# Reading a minibinder's interface with nematode profilin

The surface this binder covers on nematode profilin, an actin-binding protein, is formed by the helices near the two ends of the target's chain and the loops beside them. The binder, a 94-residue minibinder, lays its first and second helices across that patch. All structures and binding effects described here are computed, and none has been measured.

Target sequence: MSGWNAYIDTMTGSAPSIKRAAIVGAADGAVWARTEDTNQFKASEVELKAFVALFDDITNVPSKGADIEGVHYVVPRVEESLIFGKKENTGFFAAKTKSAVLIAVYEGPNEVASQVRKAVESMQTYLTSAGY

Starting binder sequence: SKAAKLYLILVASNLEKAAKKLIKAAEKDDSEEMLRALKFFAMFLTETIKEIKEEAEGDDSPEAKELRIKRKRLKKLLKKIEKQIKEKEKKLAQ

Predicted structure:
């Protein structure tokens, strides 16, 4: 298990509503770590390149929505470095650092979204403080 | 509440599994990357241990009793992780 996989395990353990997660390169969407096996995060290289590029034009993301794992999400709001997507009883939070994008896909009602966001933002803050 | 306790029992169980996996992986990895990951995990584990204490305090329900058992297990795992952090910090300072 690499150090990057430990971040994935920390997020999914601390916020059980997270079903799949990944850490990818901010420039190219290359996968640094992801949930594997029965909960494999299944996004293609092409999809991930397009996904991370959303952060380059973040104010337009709510009008376009976001696609990940072949699923289209409505994006109700964005912040400077955070995207929140929703579809039915699922959603995602994605946060950007200088070199990485952190993605967590969760299941559950909106009431659990705050726990997912907290986990993603904590990781964003920690990686940023470590130079990523 | 009972729902909050059941949620924390699930979190504690997940973090126990993750901690055992991380401790094993860290035994043979002295990189700065592993050290940072250990510190990140310890931060979440410390917060969860605190939340369990607060949620179970003064409560004699079956759920609160289970939370106290989980808390003791997590504290032992946290001590192991903190030991590895100190050992790796020492090695990297050389």
């Amino acid at each position: 298990m690499s150090g990057w996989n430990a971040y994935i395990d920390t997020m999914t353990g601390s916020a059980p509503s997270i079903k799949r997660a990944a850490i990818v390169g901010a420039a190219d969407g290359a996968v640094w770590a992801r949930t594997e096996d029965t909960n494999q995060f299944k996004a293609s290289e092409v999809e991930l390149k397009a996904f991370v590029a959303l952060f380059d034009d973040i104010t337009n993301v709510p009008s376009k929505g976001a696609d990940i794992e072949g699923v289209h999400y409505v994006v109700p709001r964005v912040e400077e470095s955070l995207i929140f997507g929703k579809k039915e009883n699922t959603g995602f939070f994605a946060a950007k650092t200088k070199s990485a994008v952190l993605i967590a896909v969760y299941e559950g009602p909106n009431e659990v979204a705050s726990q997912v966001r907290k986990a993603v933002e904590s990781m964003q803050t920690y990686l940023t403080s470590a130079g990523y | 509440s009972k729902a909050a306790k059941l949620y924390l029992i699930l979190v504690a169980s997940n973090l126990e599994k993750a901690a055992k996996k991380l401790i094993k992986a860290a035994e043979k990895d002295d990189s700065e990357e592993m050290l940072r990951a250990l510190k990140f995990f310890a931060m979440f584990l410390t917060e969860t241990i605190k939340e369990i204490k607060e949620e179970a305090e003064g409560d004699d329900s079956p759920e609160a009793k289970e939370l106290r058992i989980k808390r003791k297990r997590l504290k032992k795992l946290l001590k192991k992780i903190e030991k590895q952090i100190k050992e790796k910090e020492k090695k990297l300072a050389q």

Each round makes one or more substitutions in the parent, the best design so far, and is judged against it. Substitutions always refer to the binder.

## The contacts near target P16 and A130

Problem: In round 1, what does Y7G do to helix 1's hold on the target?

Solution: Y7G is predicted to weaken binding. Binder Y7 rests against target P16 and Q115 and hydrogen-bonds to Q115, whereas glycine makes no lasting contact. Farther away, binder E33 loses its contact with target G3 and its hydrogen bonds to W4, so the ring may help seat the whole binder.

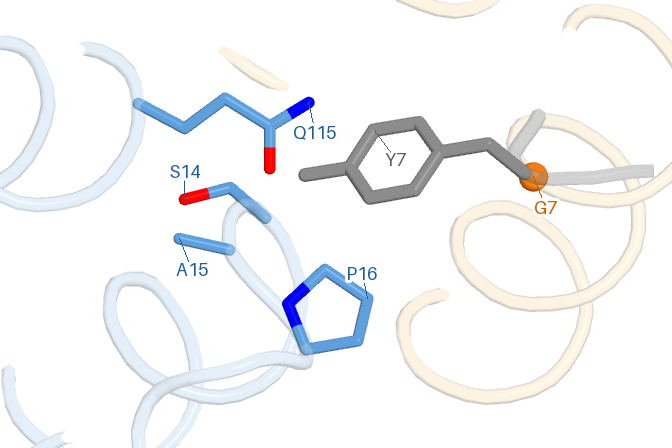
Y7G beside target P16 and Q115, with the old side chain in gray, the new in orange and target residues in blue. Here and below, any dashes link polar atoms that lie close in one sampled model; the text counts only contacts that most of the models share.

Problem: Round 2 exchanges one positive residue for another on helix 2. Does R36K matter?

Solution: R36K is expected to enhance affinity. Lysine keeps the backbone hydrogen bond to target Y126, and it also lies against target A130 and hydrogen-bonds to that residue's backbone. Its slimmer tip probably fits this helix end better than arginine's broad one. R36K is carried forward.

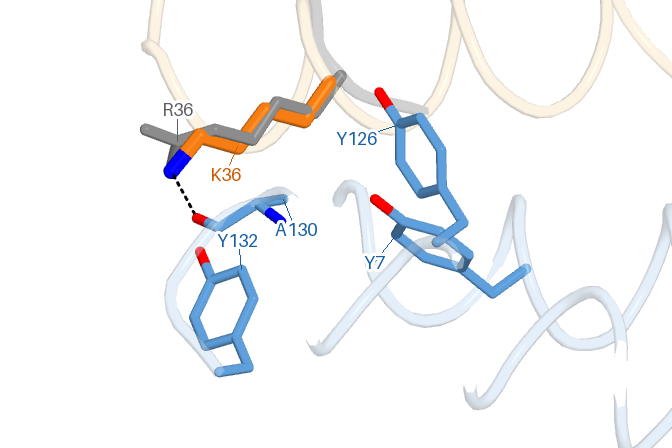
R36K among target Y7, Y126, A130 and Y132.

## Along the target's first helix

Problem: What follows when round 3 adds a hydroxyl with A18S?

Solution: With A18S, the modelled interface deteriorates sharply. Alanine and serine both merely graze target D9, so the contacts do not explain the result. Serine's lower preference for helices may contribute.

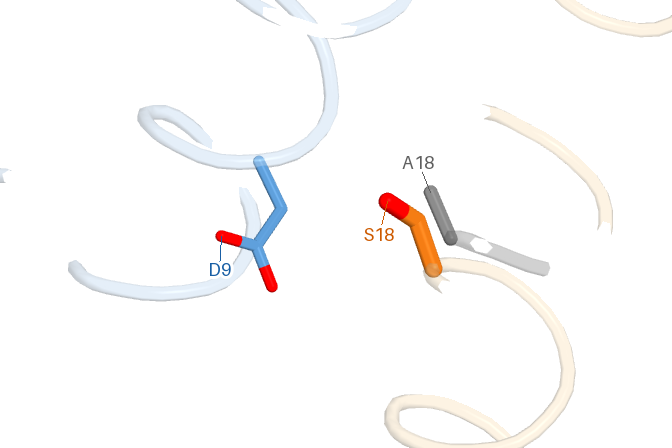
A18S next to target D9.

Problem: Round 4 removes a methyl group from helix 2. How does A37G fare?

Solution: A37G is expected to reduce affinity. The alanine nestles against target G3 and Y7, while glycine only brushes those residues and A6. Binder M34 gains a contact with target G3, but apparently this does not repay the lost fit or the added flexibility.

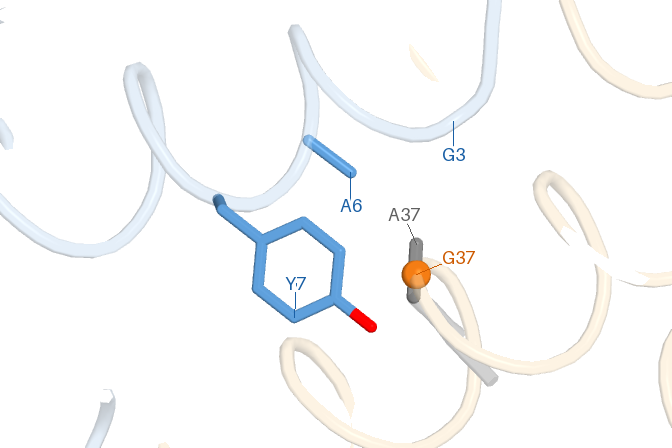
A37G facing target G3, A6 and Y7.

## Around target P16 and the chain termini

Problem: In round 5, how does Y7R compare with the parent's tyrosine?

Solution: Y7R is predicted to weaken binding greatly. Arginine still reaches target Q115 but gives up the hydrogen bond to it and the contact with P16. Aromatic rings stack well on proline, and neither arginine nor glycine supplies one, which may account for both losses.

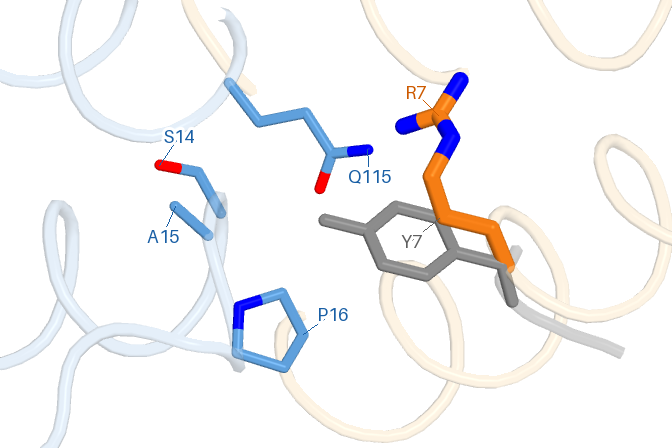
Y7R near target P16 and Q115.

Problem: Round 6 alters both helices at once. What comes of Y7V/E33L?

Solution: Y7V/E33L is expected to reduce affinity severely. In the parent, binder Y7 engages target P16 and Q115, while binder E33 only skims target G3 and Y132. The variant cannot be placed reliably on the target. Losing the tyrosine is a plausible cause, though the two effects cannot be separated.

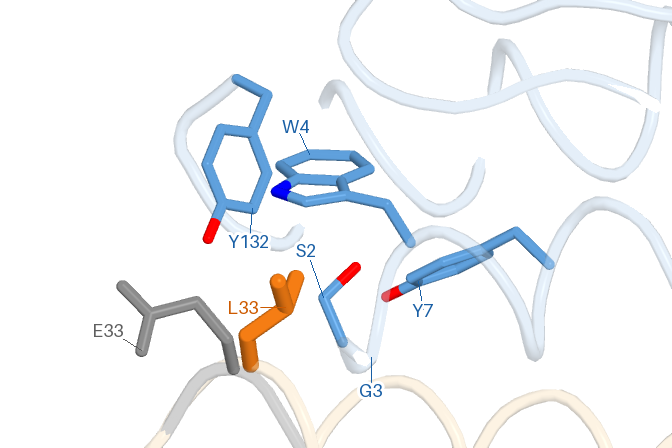
E33L, with the variant laid onto the parent's pose, near target G3, W4 and Y132.

Problem: What happens in round 7, where A19I/K36R enlarges an alanine and restores the arginine?

Solution: The modelled interface deteriorates greatly with A19I/K36R. Binder A19 has no stable target contact in the parent, binder K36 holds target Y126 and A130, and the variant has no dependable binding geometry. Since the starting design accommodates R36, suspicion falls on the isoleucine, which might crowd the binder's own fold.

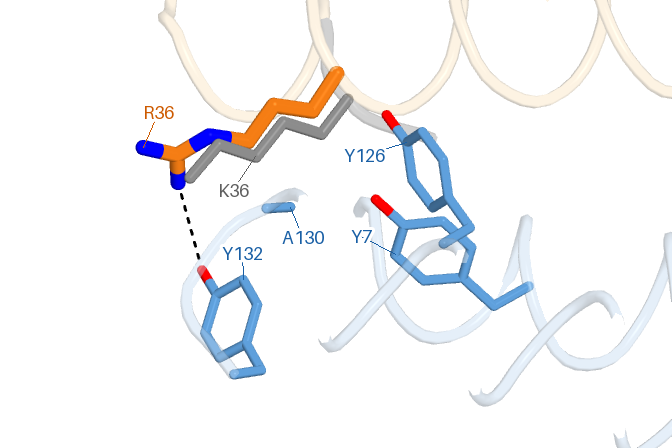
K36R beside target Y126, A130 and Y132.

Problem: Round 8 reshapes two hydrophobic neighbours. What is the effect of L10I/V11L?

Solution: L10I/V11L is predicted to weaken binding markedly. Binder L10 touches target P16, and binder V11 touches target S14 and P16, but after the exchange the binder's placement is uncertain. Shape seems to matter here beyond hydrophobicity, although neither substitution can be blamed alone.

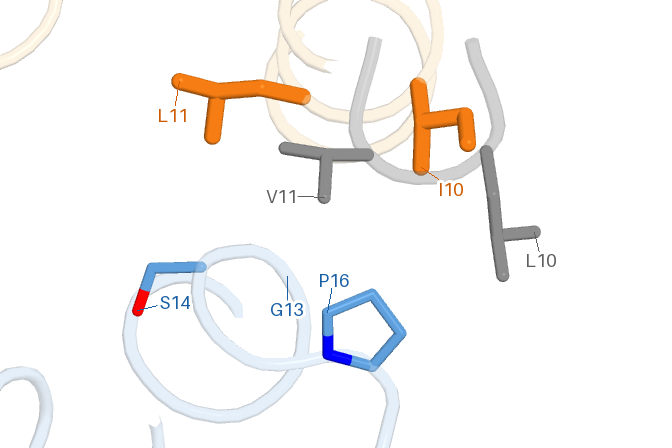
L10I/V11L opposite target G13, S14 and P16.

## Between the target's two helices

Problem: In round 9, F40L trades a ring for a branched chain. How does the interface respond?

Solution: F40L makes the modelled interface deteriorate severely. Binder F40 spans target Y7 and T10 on one helix and M123 and Y126 on the other. With leucine, no trustworthy arrangement emerges, suggesting that it is too small or the wrong shape to bridge this largely hydrophobic site.

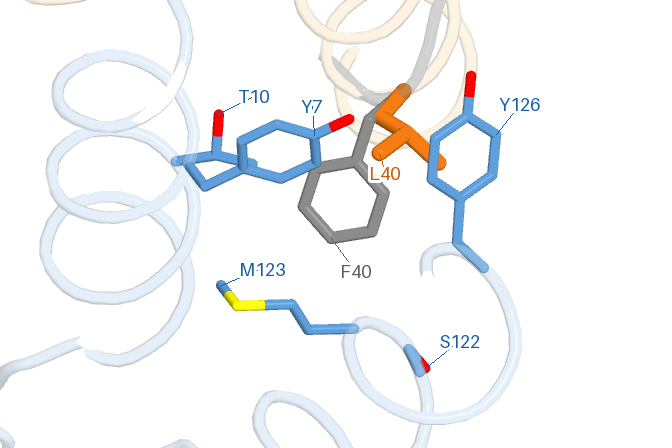
F40L, overlaid on the parent's pose, among target Y7, T10, M123 and Y126.

Problem: Round 10 makes a similar trade one helical turn along. What does F44I do?

Solution: F44I is predicted to strengthen binding. Phenylalanine touches target T10, S14, A119 and S122, while isoleucine keeps only T10. Elsewhere, binder K36 and A37 gain backbone hydrogen bonds to target Y7, and K36 meets target Y132. The smaller side chain may let helix 2 settle more snugly. F44I joins the parent.

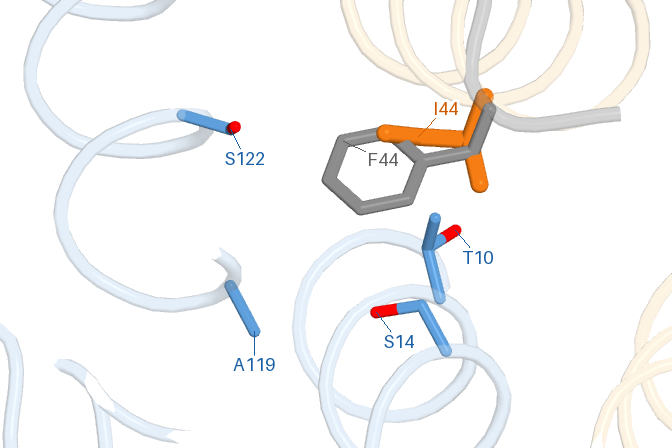
F44I with target T10, S14, A119 and S122.

Problem: Threonine branches at the same carbon as isoleucine. How does I44T fare in round 11?

Solution: I44T is expected to reduce affinity substantially. Threonine still meets target T10, but binder K36 loses its contact with target Y132. Both phenylalanine and isoleucine do better, so this position probably needs more nonpolar surface than threonine offers.

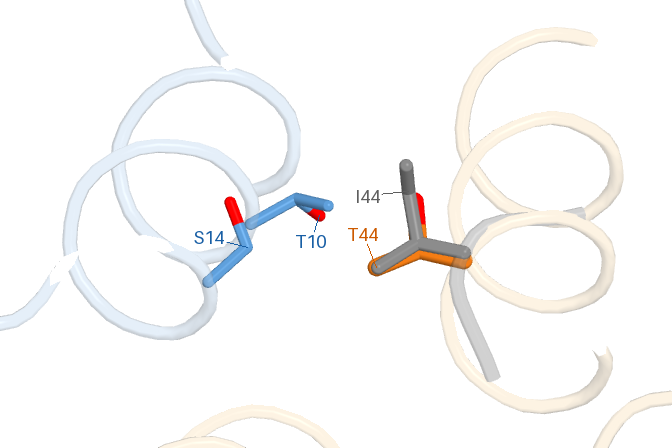
I44T beside target T10 and S14.

## Helix 1, from target P16 to M1

Problem: Round 12 adds one charge and removes another. Where does L10E/K21I lead?

Solution: The modelled interface improves with L10E/K21I. Glutamate keeps leucine's contact with target P16, while binder position 21 exchanges a salt bridge to target D9 for contact with target M1, a natural partner for isoleucine. Binder N14 also gains a hydrogen bond to the backbone of target G13. The credit cannot be divided, and both substitutions are carried forward.

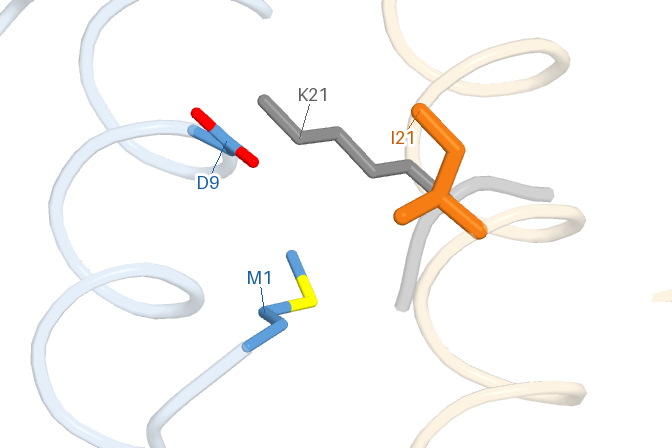
K21I near target M1 and D9.

## Around target T10, P16 and Y126

Problem: Round 13 tries F40L in a parent that now carries E10, I21 and I44. What is the result?

Solution: F40L is again predicted to weaken binding greatly. The ring here touches target Y7, T10, S122, M123 and Y126, and the leucine variant finds no convincing position. The preference for phenylalanine thus holds in both backgrounds.

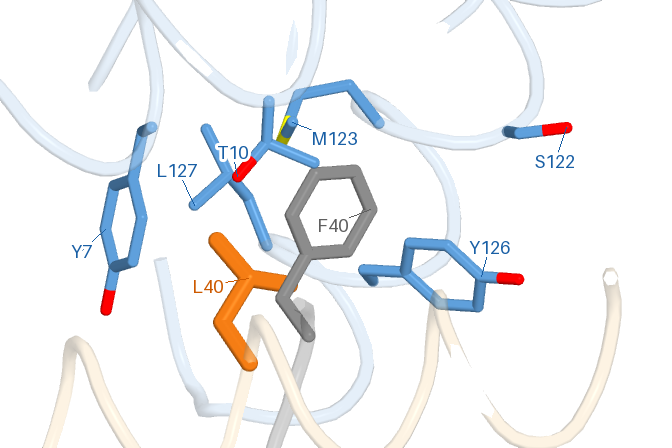
F40L surrounded by target Y7, T10, S122, M123, Y126 and L127.

Problem: In round 14, one site becomes nonpolar and another polar. What does E10V/F41N bring?

Solution: E10V/F41N leaves predicted affinity about the same. Valine maintains the contact with target P16, asparagine hydrogen-bonds to target T10 where phenylalanine leans on it, and binder A18 gains contact with target D9. Both positions may be tolerant, or the effects may cancel. The parent is retained.

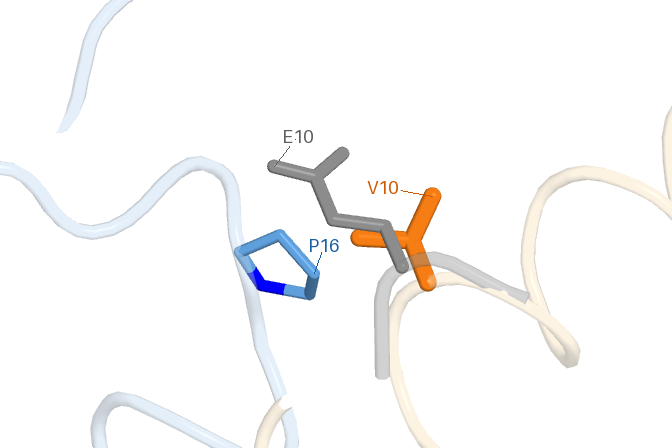
E10V against target P16.

Problem: What happens when round 15 shortens a side chain to a methyl group with F40A?

Solution: F40A is expected to reduce affinity drastically. The variant has no reliable placement, so its contacts cannot be read. Alanine presumably leaves empty the space that the ring fills between target Y7, T10, S122, M123 and Y126, consistent with the leucine results.

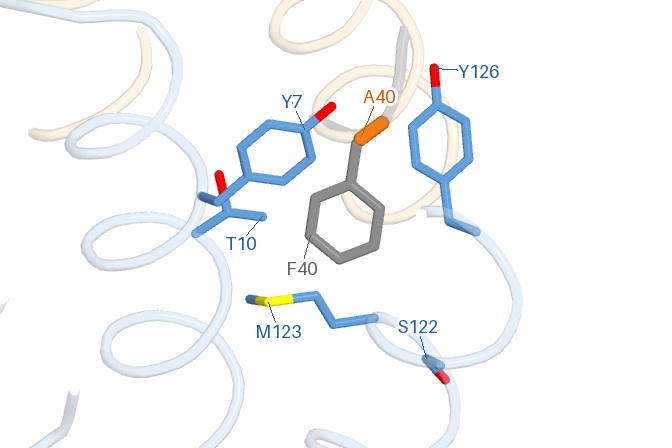
F40A, superimposed on the parent's pose, among target Y7, T10, S122, M123 and Y126.

Problem: Round 16 makes K36R on its own. How does arginine compare in this parent?

Solution: With K36R, the modelled interface deteriorates. Arginine keeps the backbone hydrogen bond to target Y126 and forms a hydrogen bond to Y132, but it loses lysine's bond to A130 and its close fit against A130 and Y132. Binder N14 also loses its hydrogen bond to target G13. As in round 2, lysine seems the better shape, and it stays.

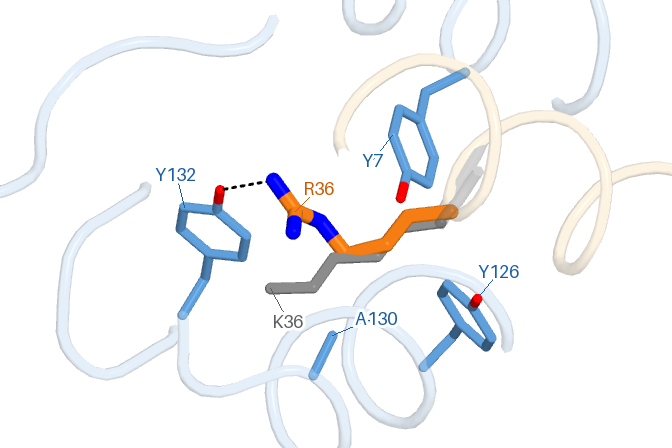
K36R among target Y7, Y126, A130 and Y132.

## The whole interface

The best design is the one from round 12. It carries L10E/K21I/R36K/F44I and is predicted to bind far more strongly than the starting design, with a confidently modelled interface.

Final binder sequence: SKAAKLYLIEVASNLEKAAKILIKAAEKDDSEEMLKALKFFAMILTETIKEIKEEAEGDDSPEAKELRIKRKRLKKLLKKIEKQIKEKEKKLAQ

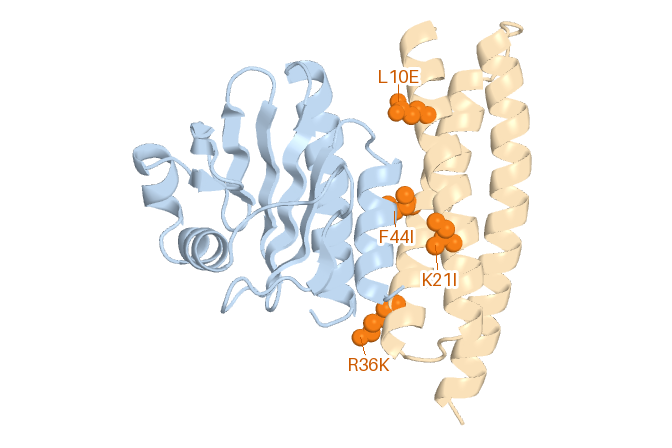
The final complex, with the target in pale blue, the binder in pale orange and the side chains that differ from the start as orange spheres.

What does this profilin surface want from a binder? On helix 2, the predictions favor F40 bridging the two target helices, with a compact hydrophobic isoleucine at position 44 against target T10. They favor alanine at position 37 against target G3 and Y7, and lysine at 36 reaching target A130 and Y132. In the final model, binder K39 also lies against target Y126 and binder E51 forms a salt bridge with target K118, though neither position is varied.

On helix 1, they favor tyrosine at position 7 against target P16 and Q115, supported by binder V11, N14 and L15 along target G13 to P16. Binder E10 and I21 are favored as a pair, with the isoleucine meeting target M1, although position 10 reaches target P16 with several kinds of side chain.

The predictions argue against shrinking binder F40, replacing binder Y7 with glycine or arginine, and placing serine at 18, arginine at 36, glycine at 37 or threonine at 44. They also counsel caution with A19I and the pair L10I/V11L, mild as those substitutions look in a sequence.